Single edits to a nanobody against a Bacteroidota DUF5606 domain-containing protein

The target, a DUF5606 domain-containing protein or one domain of it: MTLAEIATIAGKGGLFKVVAPTKSGVILESLDESKTKLVATSNHRLSLLNEISIYTTTKEGTVALNDVLKKMHADFGNDLGVDGSADASELKSFMKAILPEYDEDRVYVSDIKKLVKWYELILKNAPEILTAAAAE

The starting binder, a 118-residue nanobody (VHH): ELQLVESGGGLVQAGGSLTVSCAASGFTLRQWRMHWSRQAPGKERELVATIDDEGFIEYADTVKGRFTISRDNAKNTLYLQMNSLKPEDTAMYYCARSDYGAMIGPYWGQGTQVTVSG

Here is the predicted structure of the unmutated complex.
Amino acid sequence: MTLAEIATIAGKGGLFKVVAPTKSGVILESLDESKTKLVATSNHRLSLLNEISIYTTTKEGTVALNDVLKKMHADFGNDLGVDGSADASELKSFMKAILPEYDEDRVYVSDIKKLVKWYELILKNAPEILTAAAAE
Amino acid sequence: ELQLVESGGGLVQAGGSLTVSCAASGFTLRQWRMHWSRQAPGKERELVATIDDEGFIEYADTVKGRFTISRDNAKNTLYLQMNSLKPEDTAMYYCARSDYGAMIGPYWGQGTQVTVSG
């Protein structure tokens, strides 16, 4: 499993594995212990994690979410020192530690909170995503 | 067609209160990160408050304890309640929607003017 198979749904929290298309939408499975099935339709706002980037102040302007998640794993492993309930100051300090060049004017605390929550879900339920070499 | 229409701005005395609102059409407001920003003459636009699709709220330090962001999903409308207003709060107030990461930049409304006289 790679990050290309992982999605989020606006307003629902958590992450989902993309399973299969249907005539009316896409079958998803929650990335947690319950493995609950859901059909996402045009009424849902679905986003693939492999298409997400984080703003930076570098010439490139962004870094792929996948690269940030892999760096978090390389640097912190099973213990980030923060969780999704951390206050804004703690989350900003964490973000500065893993991506010092992040664009503080464009990256919101809500983005960092989601990043931490997504990392925890992936680490628990699909850790191979965090160590996979880039596909050719 | 996508629209954000701010209203409720005006002239208010220092120490007073005002609520500005932002009516959204063409999309479901609850599914997006929504925010208020403001721009005073000669200054850069600054973030005032945000509320995301999971209900997480963040305020700029300069407005904490005085301003409250909220939304009414049935009316597809975003609000900013502003209390204890100061002359420094004088600005054009903009509603915007955005998403996570760099994929989709903000979509901005036209703005509503708030003027605080001292």

The site combines a helical stretch of the target, bearing S110, D111, K114 and W118, with the loops around G11, R45 and Y108 and a strand carrying S53 and Y55. In the starting model, the binder's CDR1 loop lies against R45 and Y108, CDR2 covers G11 and the start of the helix, and CDR3 reaches R45, K114 and the strand. Numbering is sequential along each chain and follows no antibody scheme.

All structures here are computed, and each binding outcome is a prediction drawn from a modeled interface, not a measurement. Each variant is compared with its parent, the best design up to that point.

Variant 1, D52→L in CDR2, gives a large predicted loss. The parent's aspartate rests against target S110, whereas the leucine variant cannot be placed reliably on the target. A hydrophobic side chain plausibly suits this polar spot poorly, although there are no new contacts to confirm that reading.

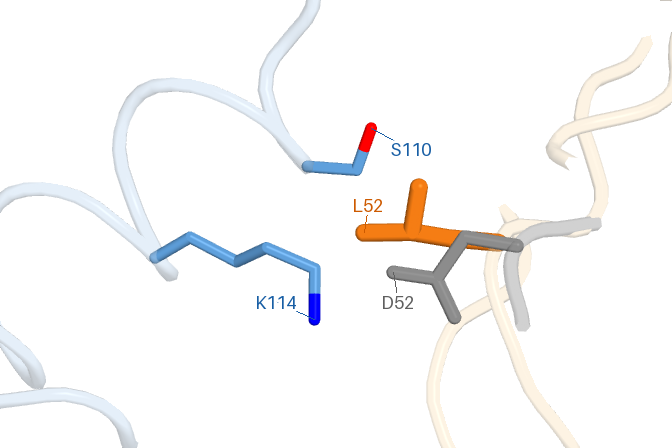
D52→L overlaid on the parent's pose, with the old side chain in gray, the new one in orange and target S110 and K114 in blue. Only one of the repeated predictions is pictured each time, with dashes for its possible hydrogen bonds; the text follows the consensus of the predictions, so the two can differ.

Variant 2 makes the neighboring edit D53→E and ranks far lower. Binder D53 lies against target G11, hydrogen-bonds to its backbone and forms a salt bridge with K114. With glutamate, the binding arrangement becomes uncertain. Since the charge is preserved, the result suggests that one extra methylene puts the carboxylate out of register with these partners.

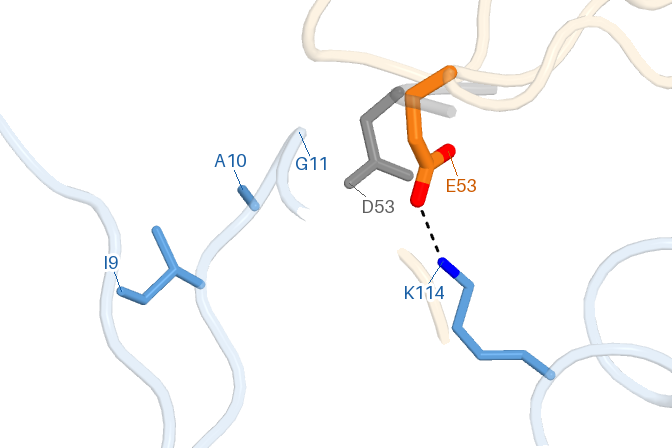
D53→E with target I9, A10, G11 and K114.

A102→G, in CDR3, brings a large predicted loss in variant 3. The alanine makes backbone hydrogen bonds with target S53 and Y55 and nestles against both, as well as T62. Glycine yields no dependable model of the complex. Removing the methyl group probably costs packing and loosens a backbone that needs to align with the target strand.

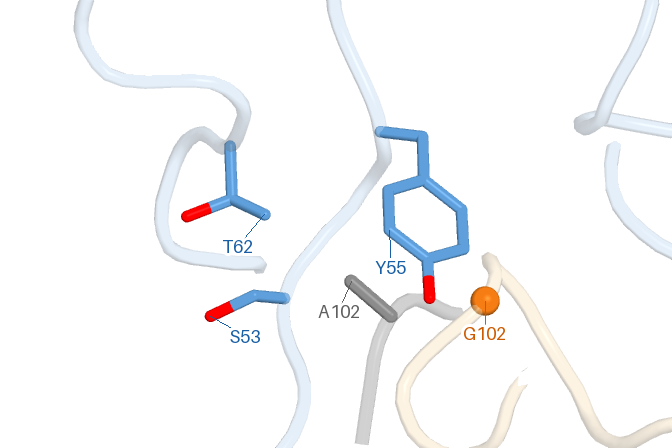
A102→G with target S53, Y55 and T62.

Variant 4 carries G105→E in CDR3 and ranks far higher. Where the glycine only grazes target Y55, the glutamate forms a salt bridge with target R106. The likely benefit is a new charge pair from a position that had little contact to give up. E105 is carried forward.

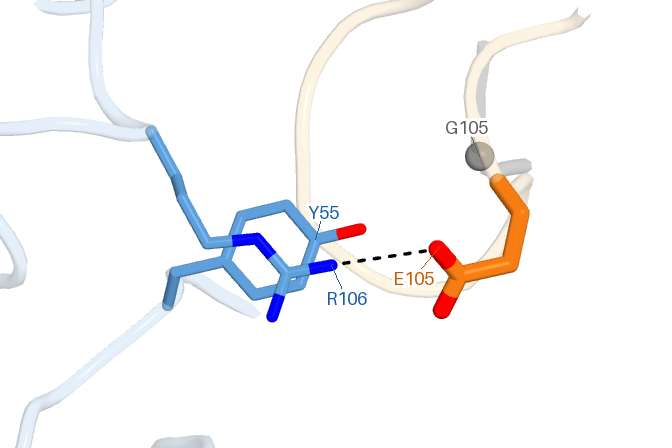
G105→E with target Y55 and R106.

In variant 5, the CDR3 edit D99→Q produces a predicted loss. The aspartate's salt bridge with target R45 becomes a hydrogen bond from glutamine. The partner is still engaged, but a neutral amide appears to be a poorer match for arginine than a carboxylate, and D99 stays.

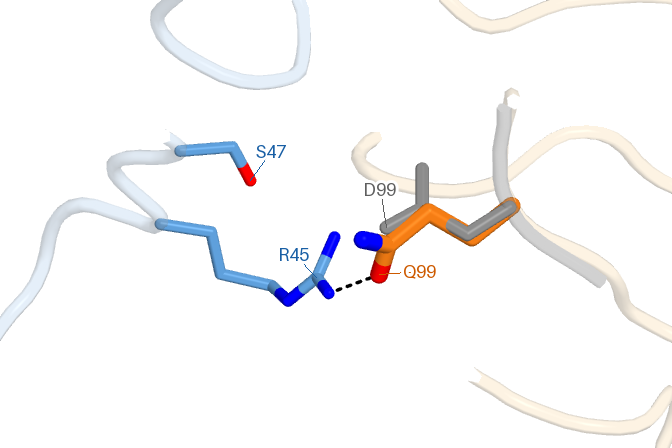
D99→Q with target R45 and S47.

Variant 6, M103→R in CDR3, is a predicted gain. Methionine makes only glancing contact with target E51, while arginine settles against it. A long, positively charged side chain is a reasonable complement to this acidic residue, which may account for the improvement. R103 joins E105 in the parent.

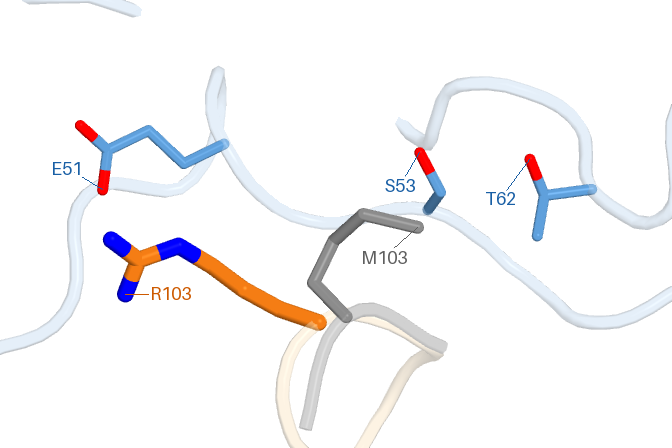
M103→R with target E51, S53 and T62.

P106→M, farther along CDR3, leaves variant 7 about level with the parent. Proline brushes target Y55, and methionine brushes target Y108 instead. Trading one marginal contact for another seems to matter little, and the proline is retained.

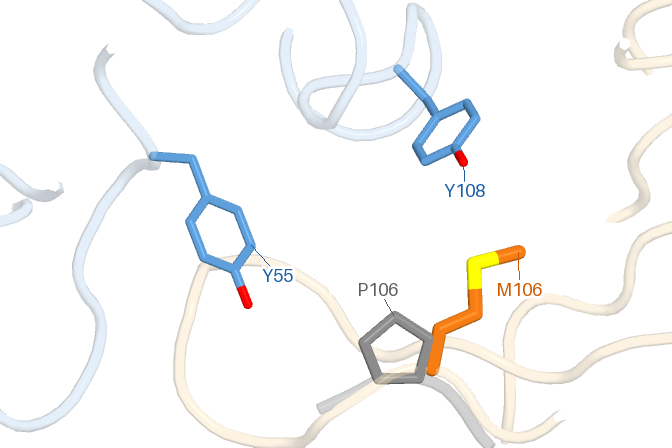
P106→M with target Y55 and Y108.

Variant 8 introduces Y100→D in CDR3 and ranks higher. The tyrosine lies against target D111, K114 and W118. Aspartate keeps the contact with K114 and W118 and adds a salt bridge to K114, though it sits near the like charge of D111. Elsewhere, binder D52 gains a hydrogen bond to target S110, and binder E54 loses its salt bridge to K114. The new polar interactions apparently outweigh these costs, and D100 is carried forward with R103 and E105.

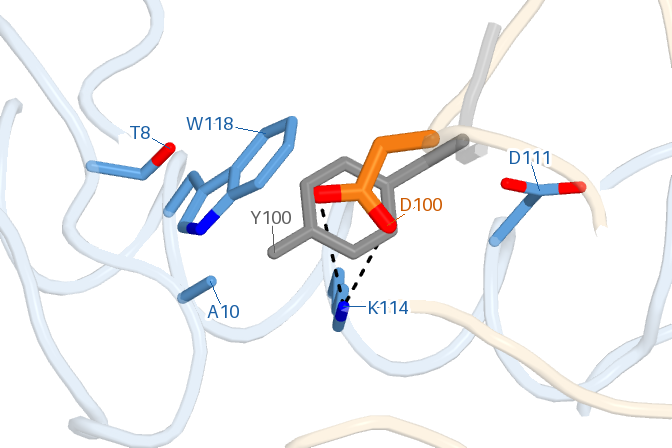
Y100→D with target T8, A10, D111, K114 and W118.

With A102→R in CDR3, variant 9 ranks far lower. In this parent, alanine pairs its backbone with that of target S53 and fits against S53 and Y55; arginine holds no stable contact. The hydrogen bonds from binder D52 to target S110 and from binder R103 to target S47 also disappear. R103 no longer sits near the like charge of target R45, but any relief seems minor beside the cost of fitting a long side chain against the strand.

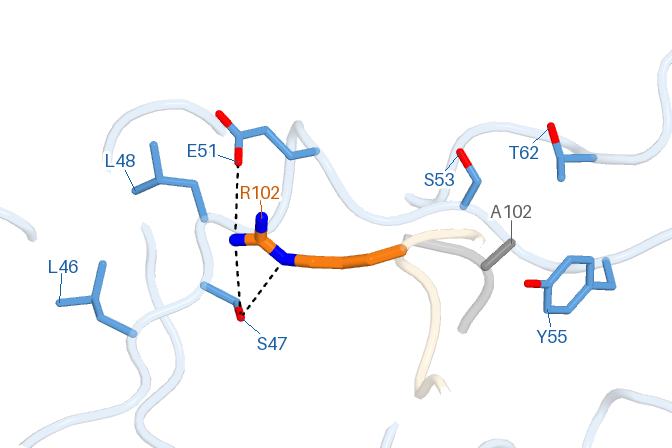
A102→R with target L46, S47, L48, E51, S53, Y55 and T62.

Variant 10 repeats A102→G on the current parent, and the result is a large predicted loss. Glycine only skims target S53 and Y55, without the backbone pairing. Binder D52, G101 and R103 lose their hydrogen bonds to target S110, D111 and S47, respectively, and a new salt bridge from D52 to target K114 does not compensate. The alanine methyl may therefore help seat the whole loop.

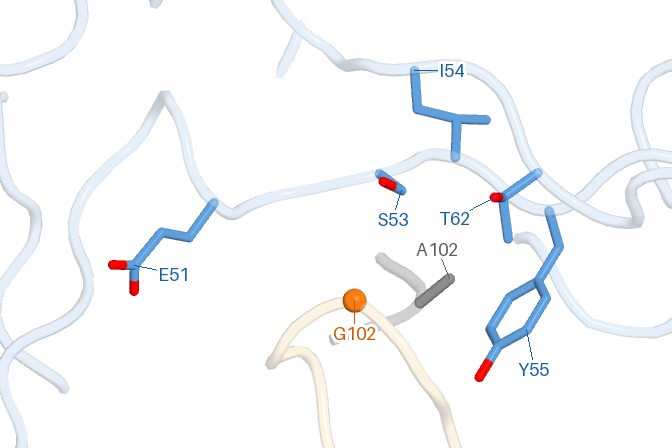
A102→G with target E51, S53, I54, Y55 and T62.

Variant 11, A102→Y, ranks far below the parent. Tyrosine does lean on target I52 and S53, but the backbone bond to S53 is gone, as are the hydrogen bonds from binder D52 and G101. Separating binder D100 from target D111 is not enough to offset this. Together with glycine and arginine, the result points to a position that needs a side chain, but one small enough to let the backbones meet.

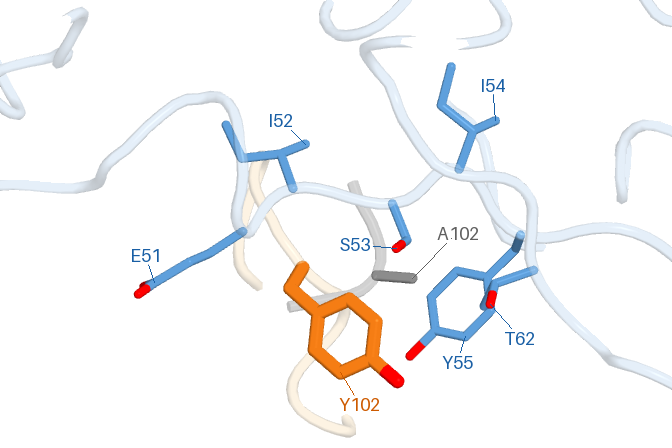
A102→Y with target E51, I52, S53, I54, Y55 and T62.

The CDR3 edit I104→Q in variant 12 makes essentially no predicted difference. Both side chains sit at the fringe of target R45 and Y55, which may explain the tolerance for a change in polarity. Binder R103 loses its hydrogen bond to target S47 and its packing against E51, and the contacts do not explain why this carries no clear cost. The parent keeps I104.

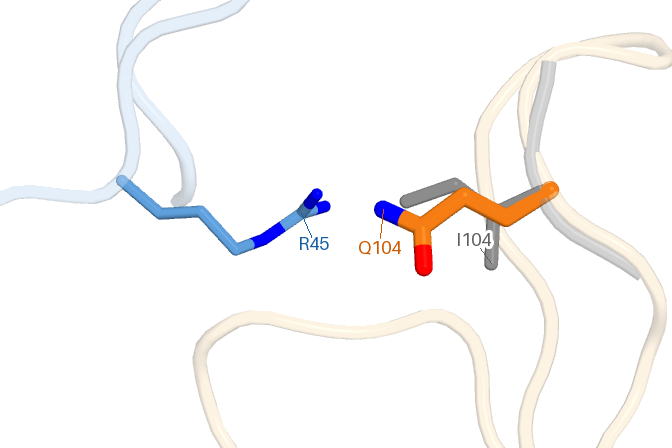
I104→Q with target R45.

Variant 13 makes G101→E in CDR3, for a large predicted loss. The glycine backbone hydrogen-bonds to target D111, whereas glutamate bonds to target S47 and contacts I52. Meanwhile, binder A102 loses its backbone pairing with S53, D100 its packing against K114, and D52 its hydrogen bond to S110. Making room for the glutamate seems to displace the loop, and repulsion from D111 may contribute.

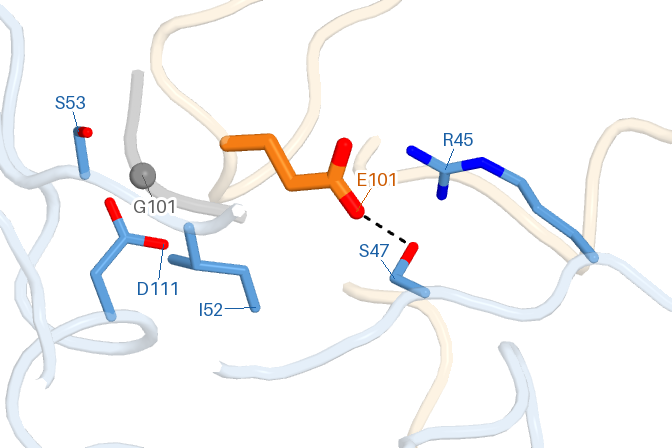
G101→E with target R45, S47, I52, S53 and D111.

D53→I in CDR2 places variant 14 far lower in rank. Isoleucine can reproduce neither the aspartate's hydrogen bond to the target G11 backbone nor its salt bridge to K114, and no trustworthy bound arrangement emerges. Read alongside the glutamate variant, this suggests that the position depends on both the carboxylate and its short reach.

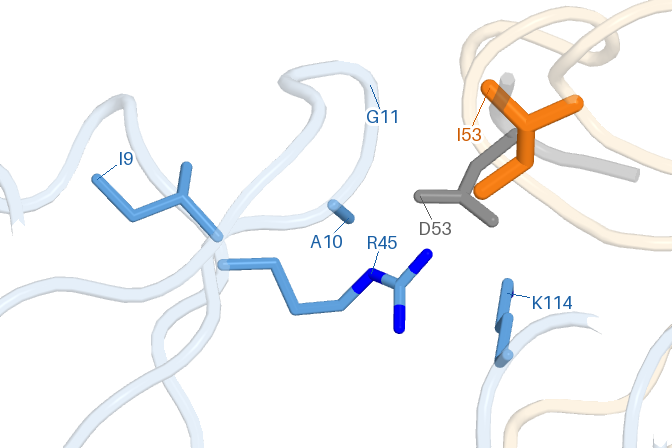
D53→I with target I9, A10, G11, R45 and K114.

Variant 15, D52→R in CDR2, shows a large predicted loss. The parent's aspartate touches and hydrogen-bonds to target S110, while the arginine variant has no well-defined placement. Repulsion from the helix lysines is possible, but neutral leucine also fares badly. The simpler inference is that this spot calls for a small, polar side chain.

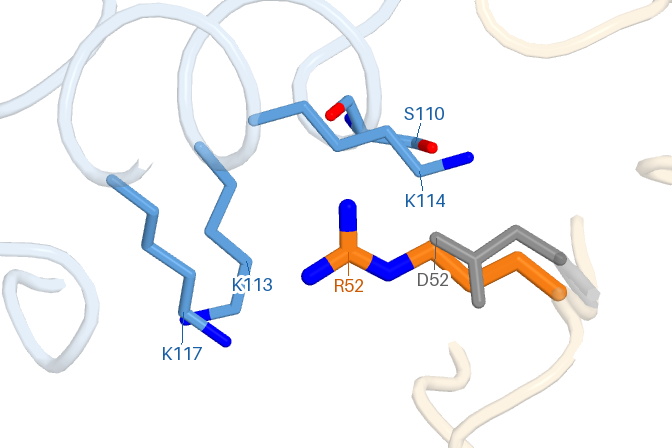
D52→R overlaid on the parent's pose, with target S110, K113, K114 and K117.

In variant 16, D100→G in CDR3 ranks far lower. Glycine gives up the salt bridge to target K114 and the packing against K114 and W118, leaving a faint contact with D111. Binder D52 and E54 pick up salt bridges to K114, and binder E58 bonds to the target V109 backbone. However, binder D52 and F56 lose packing against S110 and V109, respectively, and G101 loses its bond to D111. Since tyrosine and aspartate both fill the space by K114 and W118, occupying it probably helps hold the interface in register.

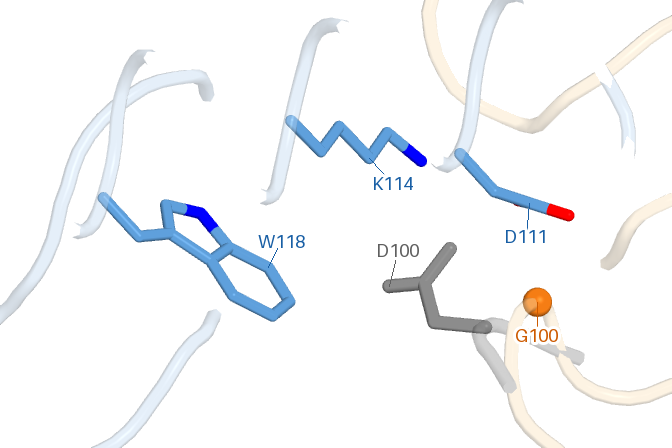
D100→G with target D111, K114 and W118.

Variant 17 carries R30→S in CDR1 and ranks about the same as the parent. Arginine only just reaches target G11, and serine makes no lasting contact. The position appears peripheral, and the edit is not kept.

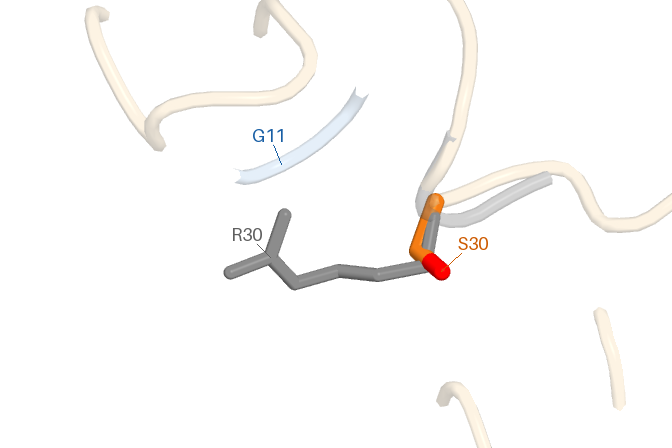
R30→S with target G11.

The best design overall is variant 8, which combines Y100→D, M103→R and G105→E. It ranks far higher than the starting design, and its interface is predicted with confidence.

Its sequence: ELQLVESGGGLVQAGGSLTVSCAASGFTLRQWRMHWSRQAPGKERELVATIDDEGFIEYADTVKGRFTISRDNAKNTLYLQMNSLKPEDTAMYYCARSDDGARIEPYWGQGTQVTVSG

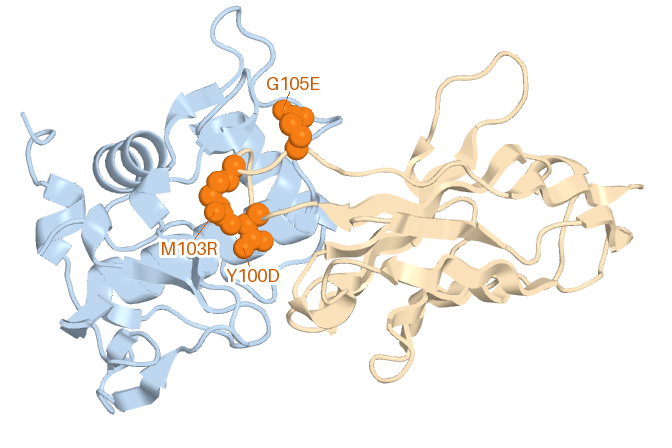
The whole final complex, with the target in pale blue, the binder in pale orange and the side chains that differ from the start as orange spheres.

Against this target, the predictions favor a binder whose CDR3 complements the local charges. That means acidic side chains at binder positions 99, 100 and 105, facing target R45, K114 and R106, and arginine at 103, which forms a salt bridge with target E51 in the final model. Between them, G101 and A102 make backbone hydrogen bonds to target D111 and S53, with glycine favored at the first position and a methyl-sized side chain at the second. In CDR2, the short aspartates D52 and D53 are favored for engaging target S110, G11 and K114.

Other contacts support the modeled interface but are untested by edits. Binder Q31 and W32 meet target R45; binder R33, H35, L47 and T50 surround target Y108, with R33 also pairing with D111; and binder F56 lies along the helix. The edits tried at binder positions 30, 104 and 106 change little.

The predictions disfavor longer or hydrophobic replacements at 52 and 53, a neutral amide at 99, removal of the side chain at 100 or 102, and added bulk at 101 or 102. The predicted gains come from placing an opposite charge within reach of a target residue while leaving the close-fitting positions intact.